# Editing a minibinder against a DinB-like domain-containing protein

The target is a DinB-like domain-containing protein from an unclassified Geomicrobium.

Target sequence: MQHDAFINDEVTQLCRLNDTTLTAPIAPEKWSIKEIIGHMYYWDGYLCEHVLPYIEESVSLPEFPSHDEFNQKAMEKIQRRSPKEVLQQFLRQRRKLITAFSKHPDSLVFTIREGLEDVPYTIQQLRHDFLEHDEHHLLQIRQFLSDRSVDSPNS

Starting binder sequence: QRLDDLSPRERFREELAQLLRRLAFLADIYYPEGGDTGEFFAFVLRKLAAAERDPEQRGLIEEVGRRLDAFFEEDPYASSSAARAHIDEIFAER

Modelled complex:
């Protein structure tokens, strides 16, 4: 299974779910599928717009924006969009992200600022670390959907 | 640079530490309310342990995982900087 194709294949299947399922919180006080995918969509956009175009060997990139403010704005931006519109926007943005990563050699070394420190990365490490987060989110989604299937009287 | 001077065991240990420090740095991006950071580390470490064929290296992954699990059990909403500091403590030991 291809690393990046796995994510898009799974989100494509999520587009088949009804809006009620896509907007239900996956657990008490947690995001819904729509919100999780919208969150991933906006961070992919940030990488495409503000990170990947500026990577050069040994460059030091600025710190990521305040995560709480960025995520809050992302939730506000998707509030009126249908869940299927958000999922489709993610699929398009993720294809752009994959292309943007492919423009750099995997071994290219750079840093990203964290407070007073510079955190070292290769392109491969940055891509891998973000995909780990994506996979964990998709695991949470799968668990939510499995629980709803078990609770069905027809199962 | 110093990775070339390390033994294979020392190199593995340092690479694991660097991975966890990077993941702690990124966790605030993906889990801003906390609560899920511990599960995320457990998810990554469980995958690494399952793939590791060397019993000594797998044991290190599992021990680090147990220590991070204990940390997040005590403080489920720990900040990424608190998690980073705890990772540094784990890897400062011999």
């Amino acid at each position: 299974m291809q690393h990046d194709a796995f994510i898009n294949d799974e989100v494509t299947q999520l587009c088949r779910l009804n809006d009620t399922t896509l907007t239900a919180p996956i657990a008490p006080e947690k995001w819904s599928i729509k919100e999780i995918i919208g969150h991933m969509y906006y961070w992919d956009g940030y990488l495409c717009e503000h990170v990947l175009p500026y990577i050069e060997e040994s460059v030091s990139l600025p710190e990521f924006p305040s995560h709480d403010e960025f995520n809050q704005k992302a939730m506000e931006k998707i509030q009126r969009r249908s869940p299927k519109e958000v999922l489709q926007q993610f699929l398009r943005q993720r294809r752009k992200l994959i292309t943007a990563f492919s423009k750099h050699p995997d071994s290219l070394v750079f840093t990203i600022r964290e407070g007073l420190e510079d955190v070292p990365y290769t392109i491969q490490q940055l891509r891998h670390d973000f995909l780990e987060h994506d996979e964990h989110h998709l695991l949470q989604i799968r668990q939510f959907l499995s629980d709803r299937s078990v609770d069905s009287p027809n199962s | 640079q110093r990775l070339d001077d390390l033994s294979p065991r020392e190199r593995f240990r340092e690479e694991l530490a660097q991975l966890l420090r990077r993941l702690a740095f990124l966790a605030d991006i993906y889990y801003p309310e906390g609560g899920d950071t511990g599960e995320f580390f457990a998810f990554v470490l469980r995958k690494l342990a399952a793939a590791e064929r060397d019993p000594e290296q797998r044991g290190l992954i599992e021990e680090v995982g147990r220590r991070l699990d204990a940390f997040f059990e005590e403080d489920p909403y720990a900040s990424s900087s608190a998690a980073r500091a705890h990772i540094d403590e784990i890897f400062a030991e011999r």

All structures and binding outcomes here are computational predictions, not laboratory measurements.

## Round 1: E39->V

Binder E39, in helix 2, only grazes target H136 and Q140. Our model estimates that E39->V sharply diminishes binding, so the starting design remains the reference, the best design so far.

Valine still brushes H136, and binder Y31 loses its packing against target H133. These small changes do not explain so large a drop.

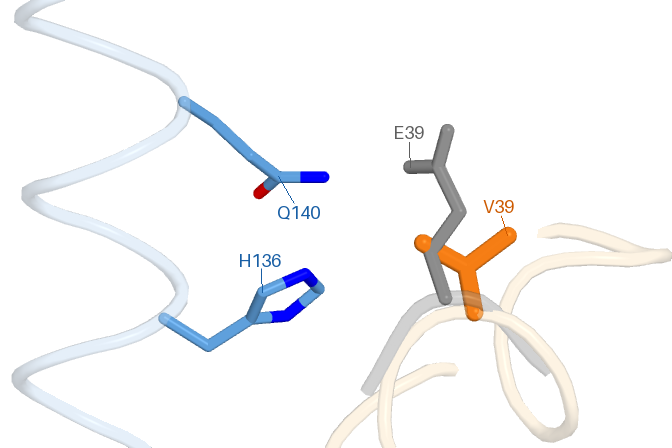
E39->V near target H136 and Q140, with the old side chain gray, the new one orange and target residues blue. These views use one predicted model apiece and draw its polar contacts as dashes; a bond that most other predictions lack is treated as absent in the text.

## Round 2: Y31->F

Binder Y31, in a loop, lies against target H133, H136 and H137 and hydrogen-bonds to H136. Computed against the reference, Y31->F is strongly negative for binding and is dropped.

Phenylalanine keeps the packing but lacks the hydroxyl for that bond, and binder D36 loses its hydrogen bond to target Q140. A large ring among these histidines may need a polar anchor.

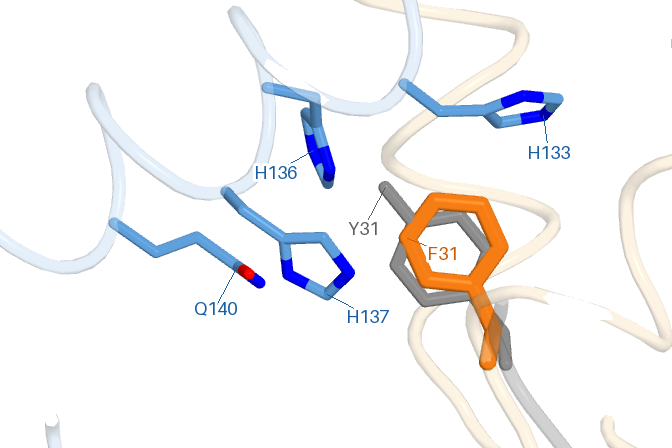
Y31->F with target H133, H136, H137 and Q140.

## Round 3: D36->E

Binder loop residue D36 forms a salt bridge with target K30 and a hydrogen bond with Q140. Relative to the reference, D36->E weakens the predicted association, so aspartate stays.

Glutamate makes the same interactions, leaving the loss unexplained by contacts. Its longer, more flexible side chain may cost more to hold in place.

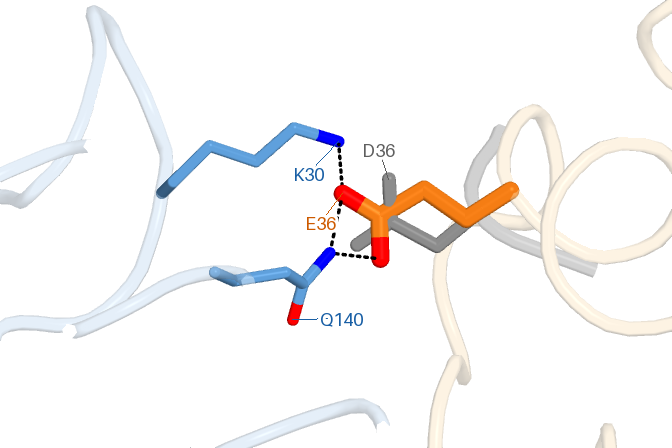
D36->E with target K30 and Q140.

## Round 4: L23->Q

Binder L23, in helix 1, rests against target D129. The model estimates that L23->Q boosts binding, and this design becomes the reference.

Glutamine keeps that contact and adds a hydrogen bond to target H133, although binder Y30 and V44 lose their packing on target H137 and E132, respectively. An amide probably suits this polar patch better than a hydrocarbon.

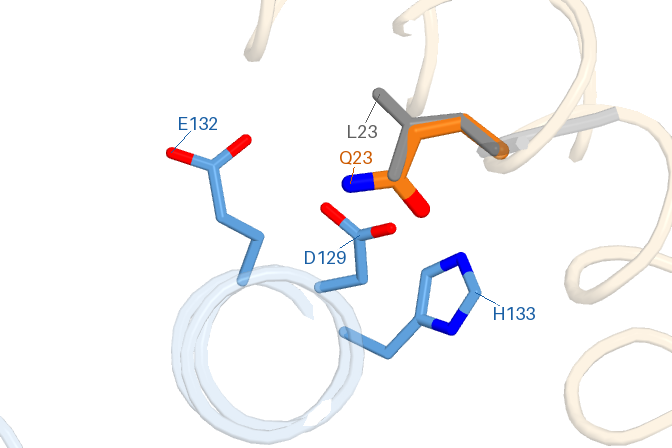
L23->Q with target D129, E132 and H133.

## Round 5: L26->I/P32->W/F40->L

Binder L26 in helix 1 touches target D129 and F130, binder loop residue P32 meets target W31, and binder F40 in helix 2 covers target E132, H133 and H136. The computed effect of L26->I/P32->W/F40->L on binding is strongly negative, and the reference stands.

I26 trades D129 for H133, W32 stays against W31, and L40 loses E132. Binder D28 also leaves target H67, while binder Q23 switches from packing to hydrogen bonding with D129. Poorer shape matching is plausible, but no single edit can be blamed.

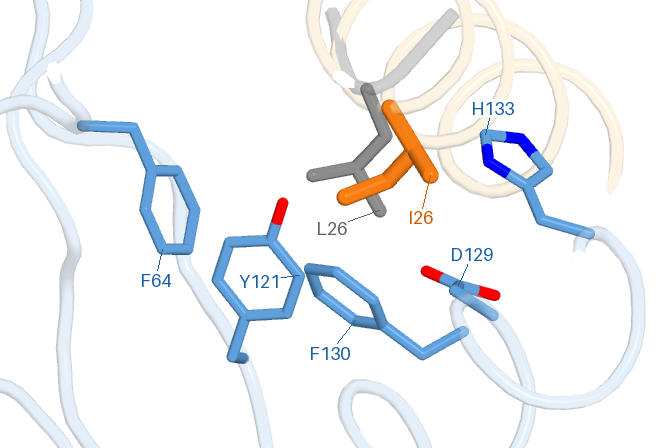
L26->I with target F64, Y121, D129, F130 and H133.

## Round 6: Y30->L/D36->E/F40->I

Binder Y30, in helix 1, sits against target H39, F130 and H133. Binder D36 engages target K30 and Q140, and binder F40 covers target E132, H133 and H136. Relative to the reference, Y30->L/D36->E/F40->I greatly weakens the modelled association and is discarded.

L30 reaches target W43 and bonds to H39 through the backbone, while E36 loses Q140 and I40 loses E132. D36->E is unfavorable alone and may contribute, but the other edits' shares cannot be separated.

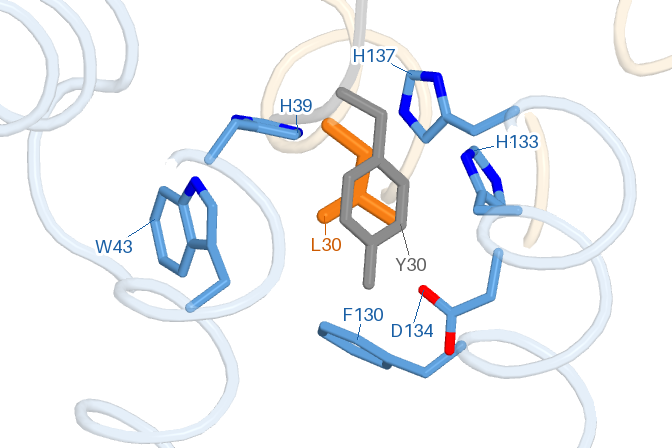
Y30->L with target H39, W43, F130, H133, D134 and H137.

## Round 7: F25->Q

Binder F25, in helix 1, nestles against target F64, I112 and E114. Our model estimates that F25->Q diminishes binding, so phenylalanine stays.

Glutamine loses I112 but hydrogen-bonds to target Y121 and the backbone of R113. These bonds apparently do not repay the loss of an aromatic ring on a partly hydrophobic surface.

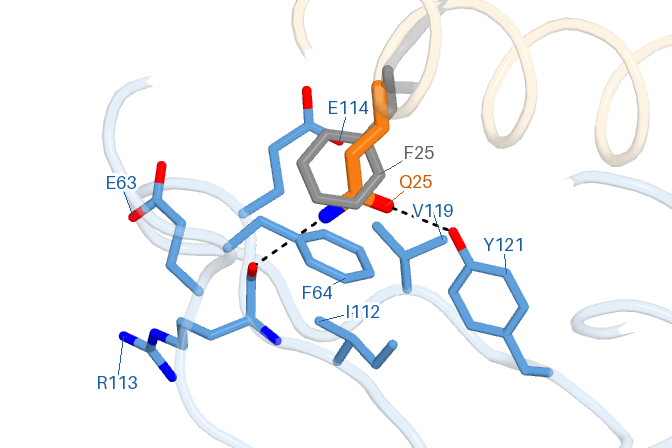
F25->Q with target F64, I112, R113, E114 and Y121.

## Round 8: Q23->E

Binder Q23 touches target D129 and hydrogen-bonds to H133. Computed against the reference, Q23->E is negative for binding and is rejected.

Glutamate loses the hydrogen bond and brings a negative charge close to target D129 and E132. Since its shape resembles glutamine's, repulsion is a likely cause.

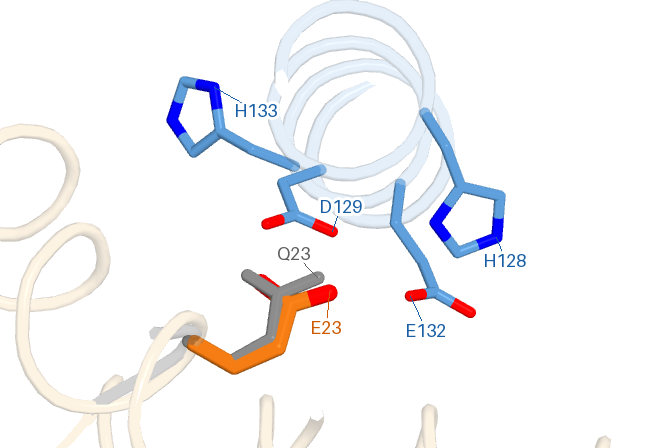
Q23->E with target H128, D129, E132 and H133.

## Round 9: I29->F

Binder I29, in helix 1, contacts target W43, F64 and H67 and makes a backbone hydrogen bond to N71. Relative to the reference, I29->F weakens the predicted association and is not kept.

Phenylalanine packs against the same residues, but the N71 bond disappears. The bulky ring may push the backbone out of position.

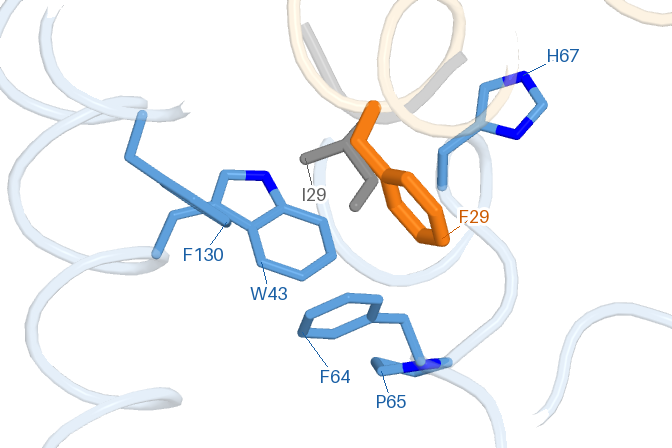
I29->F with target W43, F64, P65, H67 and F130.

## Round 10: Q23->N

The reference still has Q23 against target D129 and bonded to H133. The model estimates that Q23->N diminishes binding, so glutamine remains.

Asparagine offers the same amide on a shorter stalk and only skims those residues. Reach seems to matter as well as polarity.

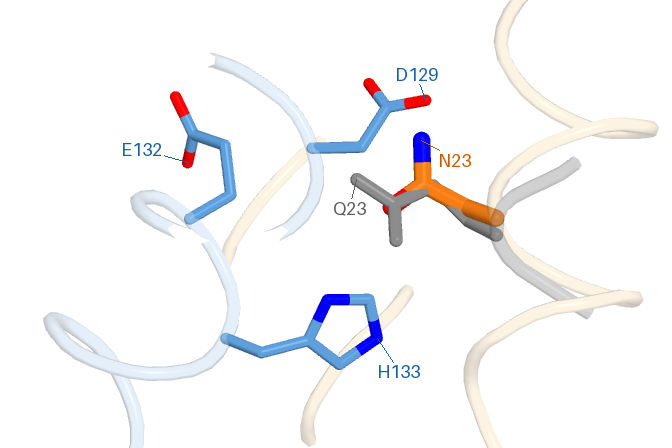
Q23->N with target D129, E132 and H133.

## Round 11: I29->S

Binder I29 lies among target W43, F64 and H67, with its backbone bonded to N71. The computed outcome of I29->S is negative for binding, leaving the reference unchanged.

Serine preserves the backbone bond but gives up the packing, which suggests that this aromatic patch needs some hydrophobic bulk.

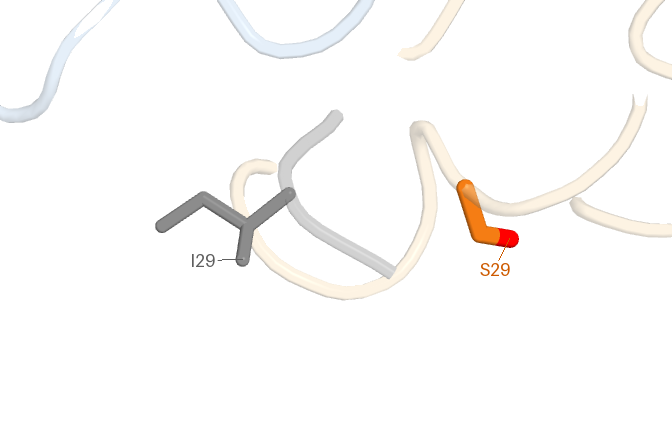
I29->S, with the old binder laid onto the new pose and no target residue close enough to be drawn.

## Round 12: L19->K

Binder L19, in helix 1, has no consistent contact with the target. Relative to the reference, L19->K strengthens the predicted association and is carried forward alongside L23->Q.

Lysine forms salt bridges with target D129 and E132, and binder Q23 gains hydrogen bonds to E132 and the D129 backbone. E132 also regains contact with binder V44 but loses its bridge to binder K47. The benefit probably comes from placing positive charge beside this acidic patch.

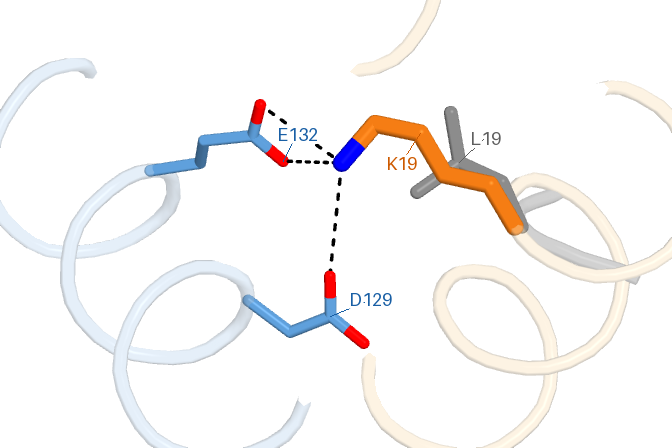
L19->K with target D129 and E132.

## Round 13: K47->T

Binder K47, in helix 2, retains a salt bridge with target E135. Our model estimates that K47->T diminishes binding, so lysine stays.

Threonine makes no lasting contact, and binder F25 slips away from target I112, V119 and Y121. Losing the charge pair is the simplest explanation.

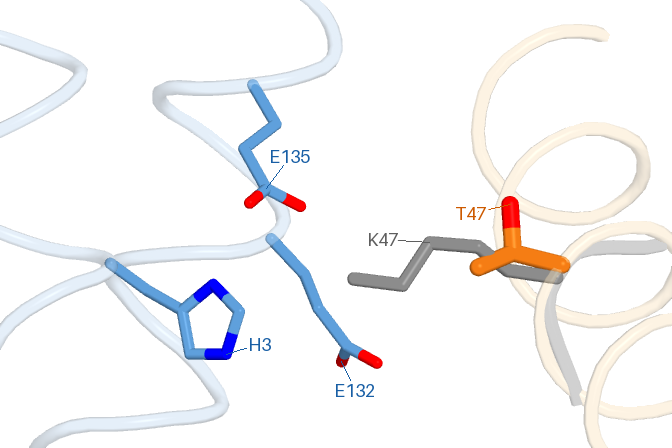
K47->T with target H3, E132 and E135.

## Round 14: F43->A

Binder F43, in helix 2, spans target E135, H136 and L139. Computed against the reference, F43->A is strongly negative for binding and is dropped.

Alanine scarcely reaches H136, and binder F25 loses the same contacts as in round 13. A methyl group probably leaves bare much of the surface that the ring covers.

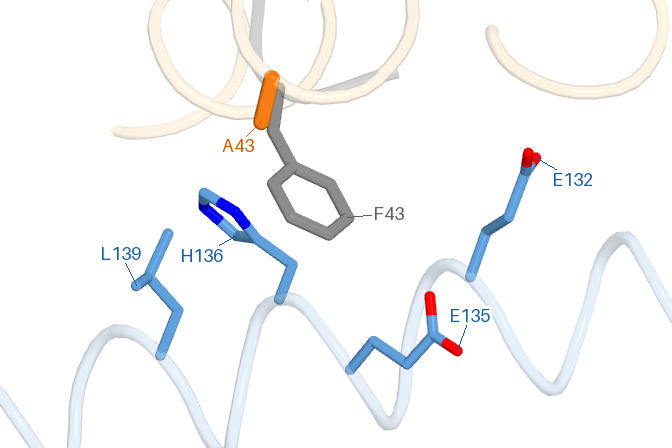
F43->A with target E132, E135, H136 and L139.

## Round 15: I29->L/Y30->L/Y31->V

Binder I29 contacts target W43, F64, H67 and N71, and binder Y30 meets target H39, F130, H133 and H137. Binder Y31 lies against target H136 and H137, hydrogen-bonding to H136. Relative to the reference, I29->L/Y30->L/Y31->V strengthens the modelled association, and all three edits are kept.

L29 retains its W43 and F64 packing and the N71 bond. L30 packs against W43, F130 and H133, with backbone hydrogen bonds to H39 and H137, while V31 merely brushes H133. The leucines may fit the aromatic patch well enough to offset the lost H136 bond, though no edit can take individual credit. Rounds 2 and 6 would not suggest this result: an edit's effect can depend on its neighbors.

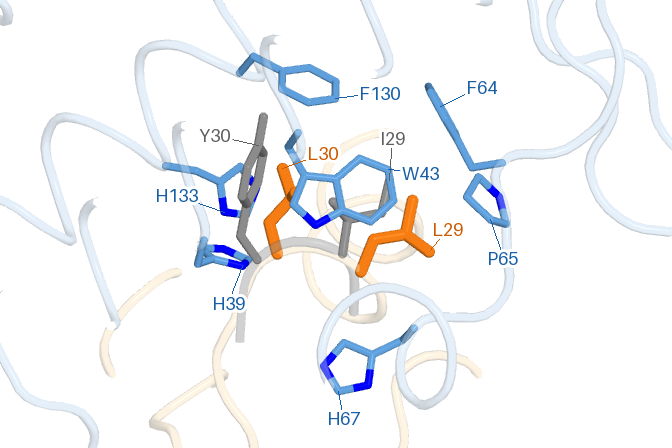
I29->L/Y30->L with target H39, W43, F64, H67, F130 and H133.

## Round 16: P32->Q

Binder P32 rests against target W31 and H137. The model estimates that P32->Q leaves binding about the same, and the reference keeps proline.

Glutamine loses H137 but touches target K30 and W31 and hydrogen-bonds to the W31 backbone. Elsewhere, binder G34 gains a backbone bond to K30, and binder F25 leaves target F64. Gains and losses may cancel.

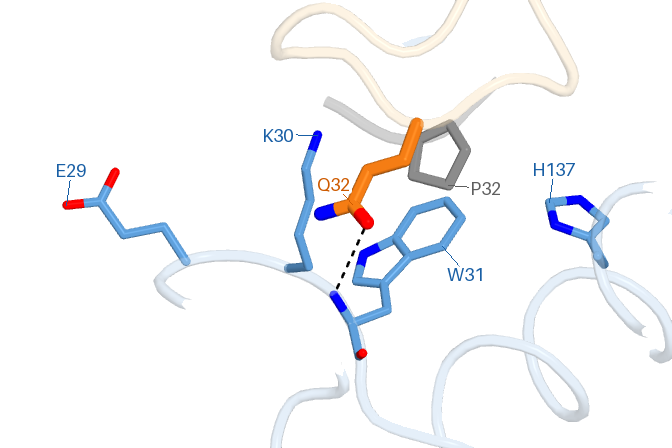
P32->Q with target E29, K30, W31 and H137.

## Round 17: F40->T

Binder F40 covers target E132, H133 and H136. Computed against the reference, F40->T is strongly negative for binding and is rejected.

Threonine hydrogen-bonds to H136 but loses the packing. The broad ring appears important, consistent with rounds 5 and 6, where designs with smaller residues here also fare badly.

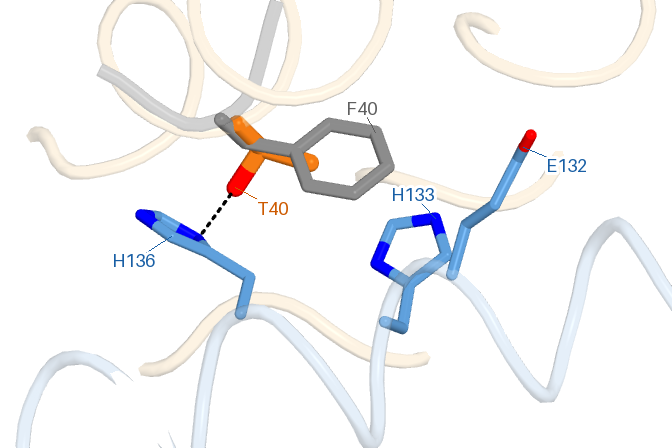
F40->T with target E132, H133 and H136.

## The final design

The best design is the reference from round 15, carrying L19->K/L23->Q/I29->L/Y30->L/Y31->V. It is predicted to bind far better than the start, and its interface is modelled with confidence.

Final binder sequence: QRLDDLSPRERFREELAQKLRRQAFLADLLVPEGGDTGEFFAFVLRKLAAAERDPEQRGLIEEVGRRLDAFFEEDPYASSSAARAHIDEIFAER

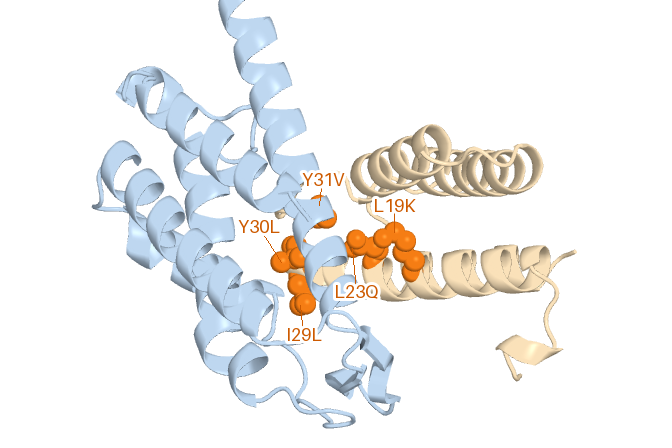
The final complex, with the target pale blue, the binder pale orange and side chains that differ from the start as orange spheres.

## What this target wants from a binder

The predictions favor positive charge facing the target's acidic D129, E132 and E135, supplied by binder K19 and K47. At binder position 23 they favor glutamine, which is neutral and long enough to reach target H133. Binder R22 and R84 also form modelled salt bridges, but neither is tested.

They favor phenylalanine at binder positions 40 and 43, around target H136, and at position 25, beside target F64. Leucines at binder positions 29 and 30 suit the aromatic patch around target W43, at least together with valine at 31. In the binder's loop, aspartate is preferred to glutamate at 36, opposite target K30, while 32 accepts proline or glutamine.

The predictions argue against an acidic or shortened side chain at binder position 23, phenylalanine or serine at 29, and the lone edits Y31->F and E39->V. They also disfavor exchanging the ring at 25 or 40 for a polar side chain, even when it adds a hydrogen bond.